# Designing a minibinder against Methanoculleus endoribonuclease L-PSP

An arginine ends the chain of our target, endoribonuclease L-PSP from Methanoculleus, and offers a binder both backbone hydrogen bonds and a positive charge. It closes a strand that runs beside a helix, and together these form the site.

Target sequence: MSGQIGLDPATGTLLDTVEGEARQAMENPWAVLLEAGLDFSDAVQTRIYLPDLANFETVNAVYAAYFEEPFPVRSTVEISALPRGARVEIEMIARVR

Starting binder, 75 residues: EREIYIFVTDNNKVGLLVSDDDDDDFNRIYYLDYENKKLVSPDGETKELSDEDWEILEKIVEKLEKKGLPIYPYE

Predicted structure:
Amino acid sequence: MSGQIGLDPATGTLLDTVEGEARQAMENPWAVLLEAGLDFSDAVQTRIYLPDLANFETVNAVYAAYFEEPFPVRSTVEISALPRGARVEIEMIARVR
Amino acid sequence: EREIYIFVTDNNKVGLLVSDDDDDDFNRIYYLDYENKKLVSPDGETKELSDEDWEILEKIVEKLEKKGLPIYPYE
């Protein structure tokens, strides 16, 4: 398993809405990049895992708000399930050197 | 030329990816051997870094470790 779910780091629980989960799924890796001295502008690839592609437009709208051109390469993968009933998972690769 | 990337997930997992050449081997995953200043692959292959590259990576790792974000092997 390569990615994890959009848990609220303070509570360890999923947010109530798909939109909320997607925001947390973006913000958790963002915080890690910032701690490393990087930012989303250093992101070269993202991968979004969705158990239900009906949520694609909602998740995509959340995702797009965090980036400005040029965007990283994005792929979206439909999967059967995520742990704890999560509705979205996001992974990122960012360039260091 | 060598390129260094970090892989991050939405649950604070951090991994290291290194490209050794231009043949698109993003899938080669390494983790750090701090004491020996080497990258170690899951199958035990090791790779030394230049002093310059190591210094960059060490600063990143130090910042992440202070926040409780150790680099994990990618699985």

Every structure and outcome here is computed, and none has been tested by experiment.

The binder's first strand pairs with the target strand between Ile90 and Arg97, while the binder's helix lies against target Glu35, Ala36 and Val96. Each trial applies mutations to the reference, meaning the best binder so far, and they are carried forward only if the variant improves on it.

## Trial 1: E3Y+V8W+L64G

Binding after E3Y+V8W+L64G is predicted to be much weaker. In the reference, binder Val8 nestles among target Pro29, Val32, Leu33 and Met92, binder Leu64 rests against the target helix, and binder Glu3 grazes target Arg97. The variant cannot be placed reliably. Plausibly, tryptophan overfills the valine's space, while glycine removes packing and loosens the binder's helix.

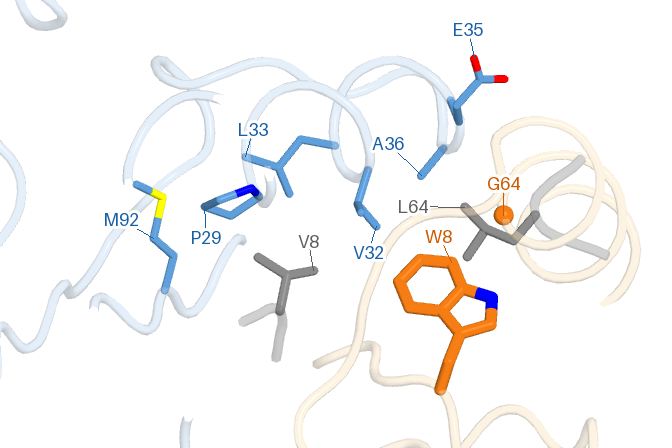
V8W and L64G laid onto the reference pose, with old side chains gray, new ones orange, and target residues including Pro29, Val32, Ala36 and Met92 blue. Throughout, dashed lines are the polar contacts of just the one model drawn; only those that persist from model to model count as bonds in the text.

## Trial 2: I60P+L64F

With I60P+L64F, predicted binding goes down. Both positions lie in the binder's helix, where Ile60 meets target Ala36 and Val96, and Leu64 meets target Glu35 and Ala36. The new contacts are uncertain, but proline tends to break helices, and phenylalanine may be too bulky here.

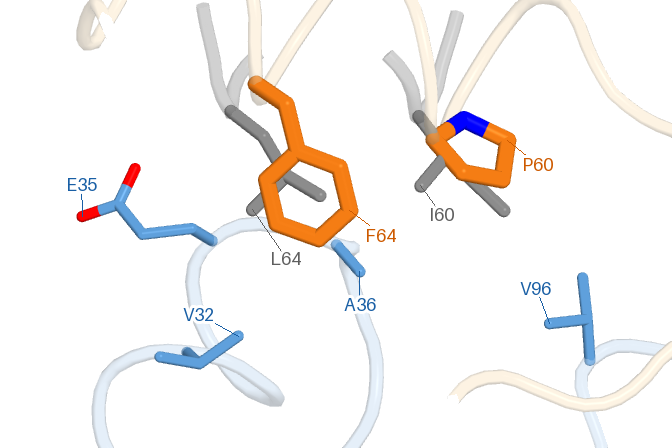
I60P and L64F with target Val32, Glu35, Ala36 and Val96.

## Trial 3: Y5L+L17H

One would expect the Y5L+L17H variant to bind more weakly than the reference. Binder Tyr5 spreads across target Val44, Ile93, Ala94 and Arg95, and Leu17, on the binder's second strand, also touches Ile93. No dependable arrangement emerges for the variant, so poorer coverage of this patch is only a possible explanation.

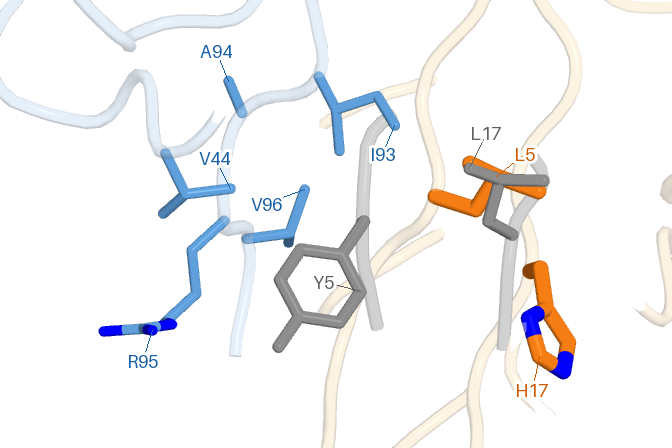
Y5L and L17H laid onto the reference pose, with target Val44, Ile93 and Arg95.

## Trial 4: I4L+Y5M+L17H

For the I4L+Y5M+L17H variant, predicted binding persists essentially unchanged. Binder Leu4 keeps the backbone hydrogen bonds to target Val96 and Arg97. Binder Met5 reaches only target Ile93, and His17 makes no lasting contact. The tyrosine's broad coverage is therefore dispensable in this combination, and L17H does not always carry a net penalty.

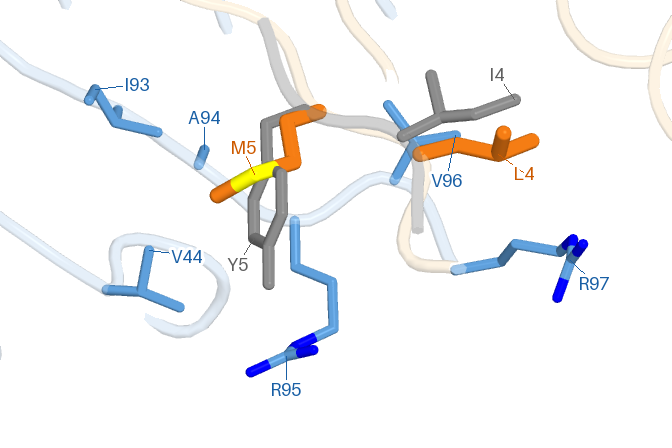
I4L and Y5M with target Val44 and Ile93 through Arg97.

## Trial 5: T9N+D10S

Binding after T9N+D10S is predicted to be stronger, and this variant becomes the reference. Binder Asn9 lies against target Glu91, as threonine did. In the following loop, Ser10 gives up aspartate's contacts with target Gly6, Pro29 and Glu89 but adds a hydrogen bond to the backbone of target Ile90. A small neutral side chain may suit this acidic neighborhood better, although neither mutation is tested alone.

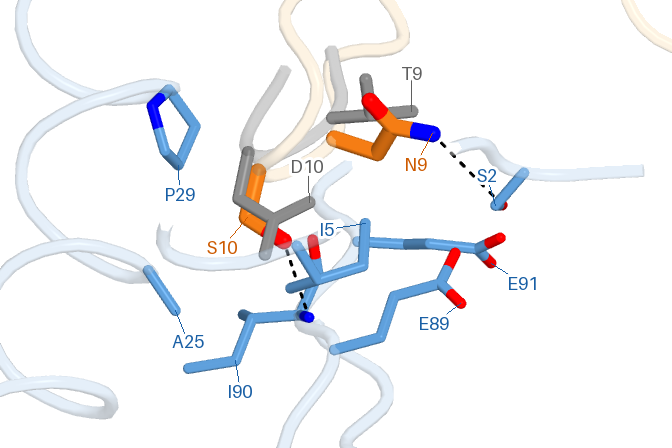
T9N and D10S with target Ala25, Glu89, Ile90 and Glu91.

## Trial 6: R2W+L64A

With R2W+L64A, computed binding drops sharply. In the reference, the backbone of binder Arg2 hydrogen-bonds to target Arg97, and binder Leu64 leans on the target helix. The variant's placement is unresolved. Alanine suits helices, so any cost at position 64 more likely reflects lost packing, though the tryptophan may also contribute.

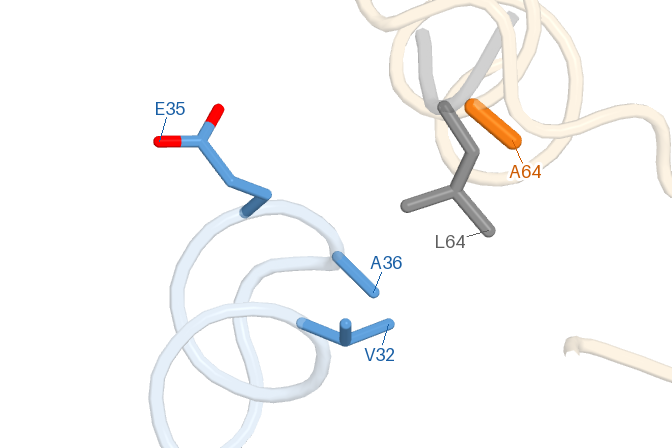
L64A with target Val32, Glu35 and Ala36.

## Trial 7: N11E+I56K

One would expect N11E+I56K to loosen the binder's hold. Loop residue Asn11, which touches target Gln4, becomes a glutamate near target Glu89, where like charges probably repel. In the binder's helix, Lys56 only brushes target Arg97, against which isoleucine sat closely. Arg97 also loses its backbone pairing with binder Ile4 and its salt bridge with binder Asp53.

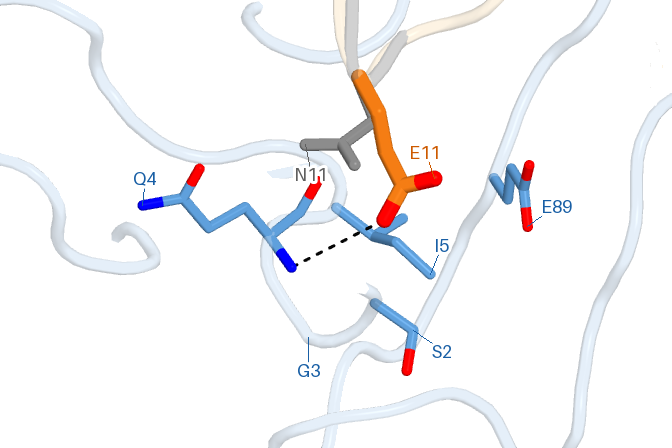
N11E with target Gln4 and Glu89.

## Trial 8: E3D+L69P

For the E3D+L69P variant, modelled binding deteriorates. Binder Asp3 preserves glutamate's salt bridge to target Arg95, though not its packing. Proline at loop position 69 loses leucine's contact with target Val32, and binder Val14 lets go of it too. Uncovering that hydrophobic side chain may be part of the cost.

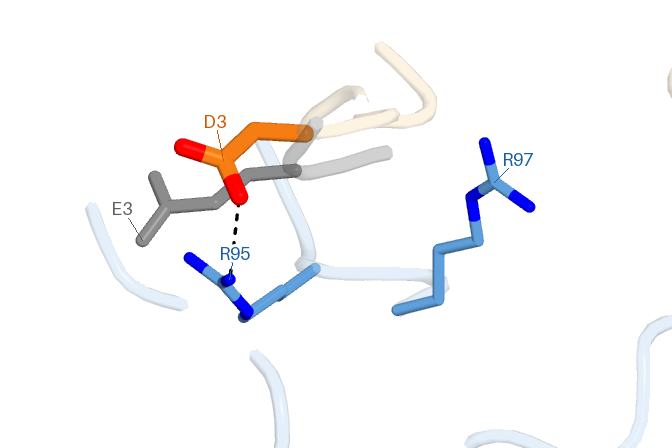
E3D with target Arg95 and Arg97.

## Trial 9: N9T+N11R+L69I

Binding after N9T+N11R+L69I is predicted to be stronger, making this the new reference. Binder Arg11 trades asparagine's contact with target Gln4 for contact with Pro83 and a salt bridge to Glu89. The restored Thr9 still touches target Glu91, and Ile69 still covers target Val32. Charge pairing is the likeliest explanation and fits trial 7, but it is not isolated.

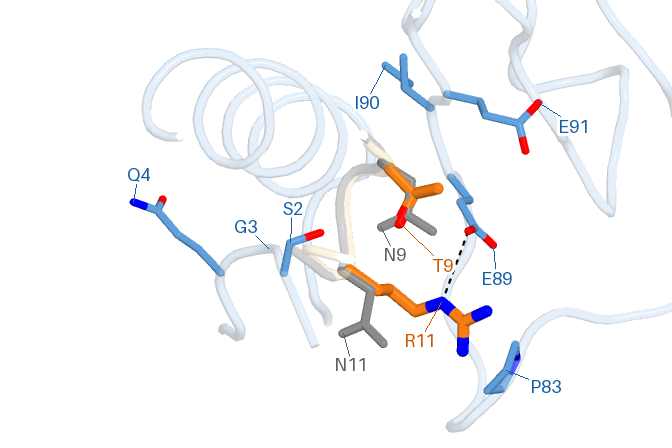
N9T and N11R with target Gln4, Pro83, Glu89 and Glu91.

## Trial 10: I4M+D53G

With I4M+D53G, predicted binding falls steeply. Binder Met4 holds target Val96 but loses Arg97, and Gly53 cannot replace aspartate's salt bridge to that arginine. Binder Arg2, Glu52 and Ile56 lose their contacts with it as well. The whole network around the target's terminus seems to unravel, perhaps aided by glycine's flexibility within a helix.

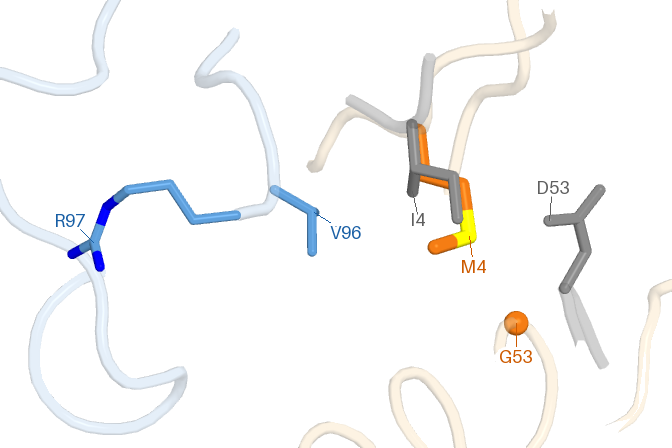
I4M and D53G with target Val96 and Arg97.

## Trial 11: E1M+F7E+V14A

One would expect the E1M+F7E+V14A variant to bind more weakly than the reference. Binder Met1 forfeits a salt bridge to target Arg97. On the first strand, Glu7 still touches target Ile93 but brings negative charge close to target Glu91. On the second, Ala14 hardly reaches target Val32, which valine contacted. Any of these could contribute.

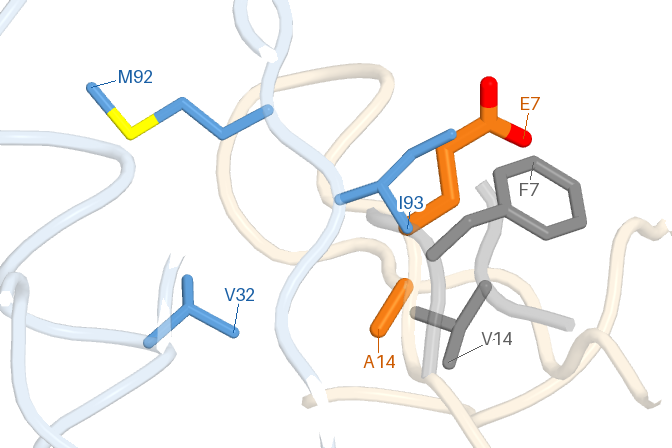
F7E and V14A with target Val32, Met92 and Ile93.

## Trial 12: E3K+L17R

For the E3K+L17R variant, binding is expected to deteriorate. Binder Lys3 stays against target Arg95, but a salt bridge becomes a meeting of like charges. Binder Arg17 makes firmer contact with target Ile93 than leucine does, while binder Val14 slips off target Val32. The charge reversal is a reasonable suspect.

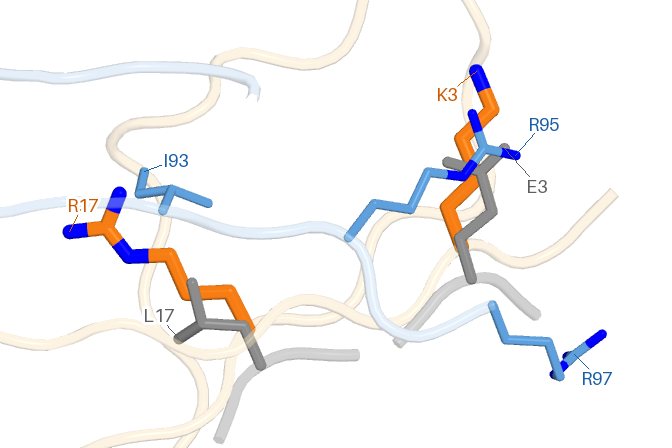
E3K and L17R with target Ile93, Arg95 and Arg97.

## Trial 13: Y5V+R11N+I60Y

Binding after Y5V+R11N+I60Y is predicted to be far weaker, with no trustworthy placement of the binder. Valine is much smaller than the tyrosine spanning the target strand, and asparagine cannot form a salt bridge with target Glu89. Tyrosine at binder position 60 may crowd target Val96, where isoleucine fits. These effects cannot be separated.

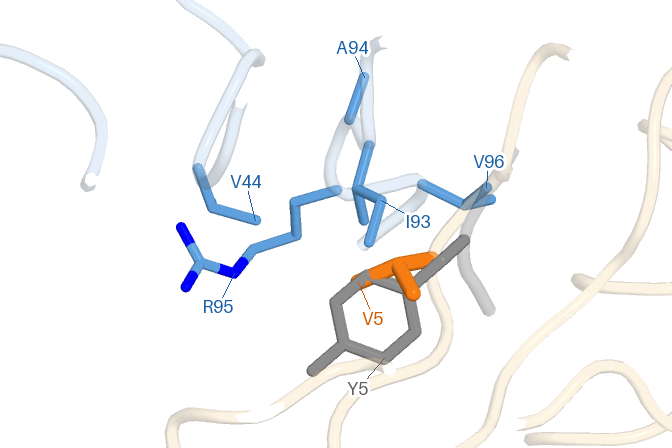
Y5V with target Val44, Ile93, Ala94 and Arg95.

## Trial 14: I4L+N12K

With I4L+N12K, predicted binding goes up, and both mutations enter the reference. On the binder's second strand, Lys12 lies along target Asn28 and Val32, which asparagine scarcely reached. Binder Leu4 retains the backbone pairing, while binder Ile6 shifts its packing from target Ala94 and Val96 to Leu33 and Leu38. Lysine's longer hydrocarbon stem may help, as may this repacking.

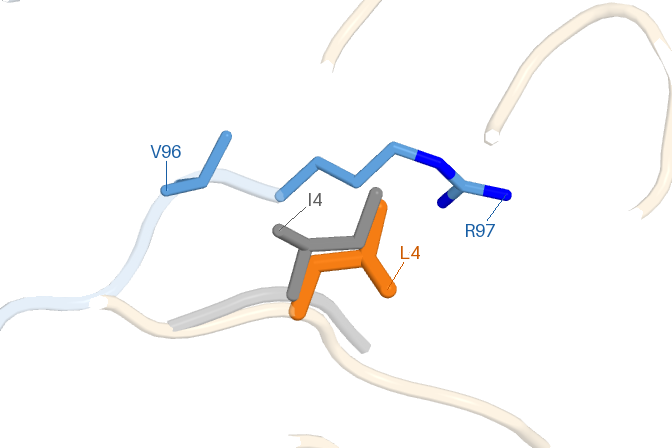
I4L with target Val96 and Arg97.

## Trial 15: T9N+N27D+K63R

One would expect the T9N+N27D+K63R variant to bind about as tightly as the reference, which stays in place. In the binder's helix, Arg63 hydrogen-bonds to the backbone of target Glu35, which lysine only grazes. Binder Asn9 keeps the contact with target Glu91, and loop position 27 stays off the interface. An added hydrogen bond need not bring a net gain.

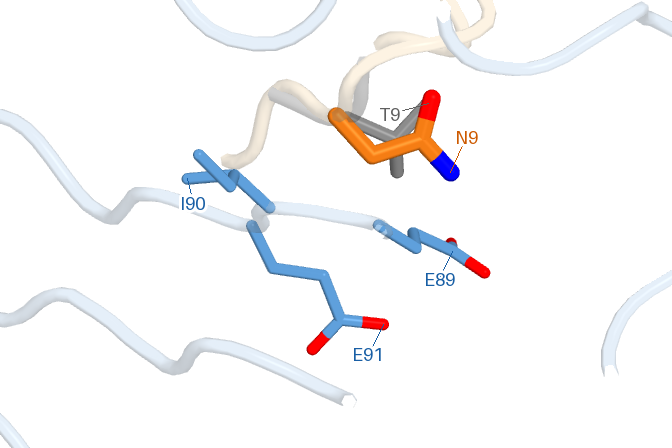
T9N with target Glu89, Ile90 and Glu91.

## Trial 16: T9N+E55S

For the T9N+E55S variant, computed binding deteriorates. Binder Asn9 adds a hydrogen bond to target Glu89, and helix position 55 has no stable target contact before or after. Binder Ile6 moves from target Leu33 and Leu38 back to Val96. That shift may matter, but the mutated residues' own contacts do not explain the loss.

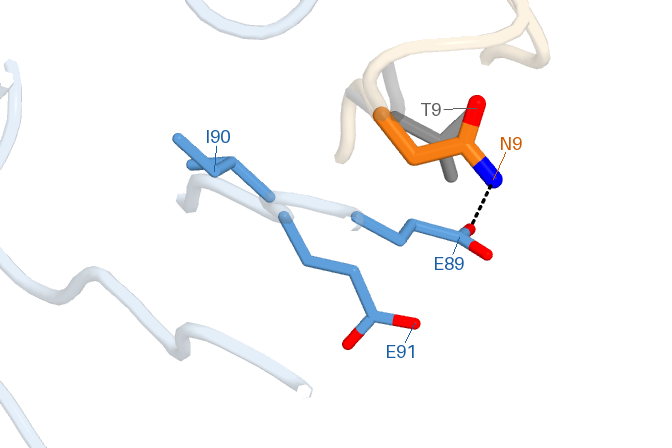
T9N beside target Glu89 through Glu91.

## Trial 17: T9N+L17I+E62N

Binding after T9N+L17I+E62N is predicted to be about the same. Binder Asn9 again hydrogen-bonds to target Glu89, Ile17 takes over leucine's contact with target Ile93, and helix position 62 remains uninvolved. Together with trial 15, this suggests little preference between threonine and asparagine at position 9.

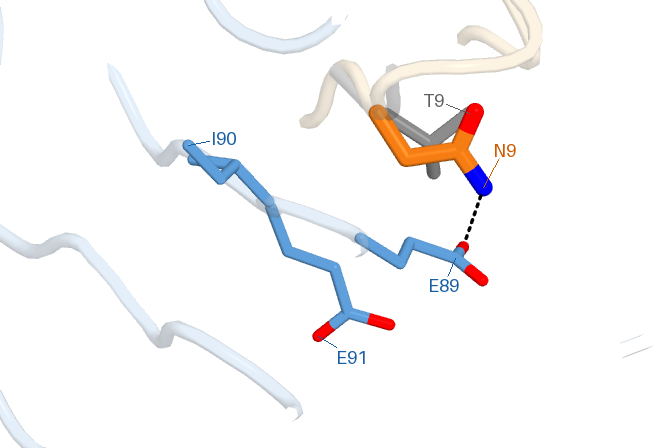
T9N shown against target Glu89, Ile90 and Glu91.

## Trial 18: E48I+P70E

With E48I+P70E, modelled binding more or less stays put. Both positions lie in binder loops, and neither engages the target consistently before or after. This probably explains why such large chemical changes are tolerated.

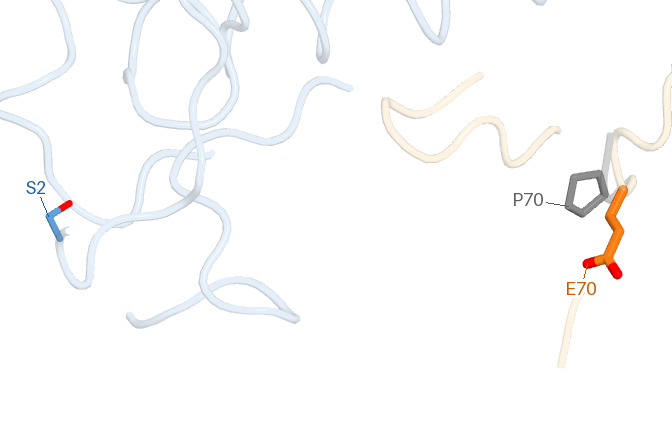
P70E with target Ser2.

## Trial 19: L4H+I6D+R11Y

One would expect the L4H+I6D+R11Y variant to bind far more weakly than the reference. Its position on the target is uncertain, so we reason from the old contacts. Aspartate at binder position 6 would put a charge against hydrophobic target Leu33 and Leu38. Tyrosine removes the charge that pairs with target Glu89, and histidine may disturb the fit at target Arg97.

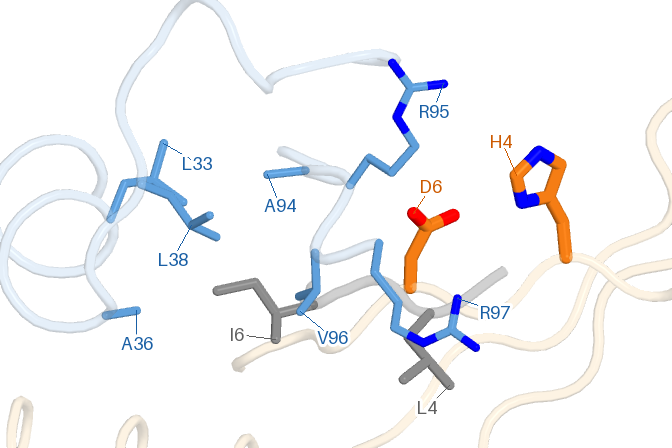
L4H and I6D laid onto the reference pose, with target Leu33, Leu38, Val96 and Arg97.

## The resulting design

The best design is the variant from trial 14. It carries I4L+D10S+N11R+N12K+L69I relative to the start and is predicted to bind far better.

Final sequence: ERELYIFVTSRKKVGLLVSDDDDDDFNRIYYLDYENKKLVSPDGETKELSDEDWEILEKIVEKLEKKGIPIYPYE

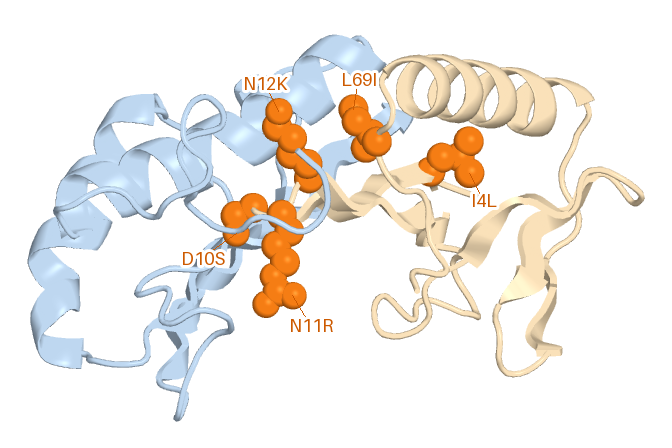
The final complex, with the target pale blue, the binder pale orange, and side chains that differ from the start as orange spheres.

## What this target wants from a binder

Because the mutations come in groups, preferences at single positions are inferences. The predictions favor a strand whose positions 4, 6 and 8, followed by loop position 10, pair with the target backbone from Arg97 to Ile90. They favor leucine or isoleucine at 4, isoleucine at 6, compact valine at 8 and small, neutral serine at 10. Position 5 accommodates tyrosine or, in one combination, methionine.

Against the target helix and Val96, the better designs keep aliphatic side chains at binder positions 60, 64 and 69, and the best adds Lys12 over target Val32. Charges should complement the target: arginine at binder position 11 for Glu89, an acid at 3 for Arg95, and Asp53, supported by Ile56, for Arg97.

The predictions disfavor variants that set like charges beside target Glu89, Glu91 or Arg95, put charge at binder position 6 or great bulk at 8, shrink binder Leu64, or introduce glycine or proline into the contacting face of the binder's helix. They also favor keeping the network around target Arg97 intact.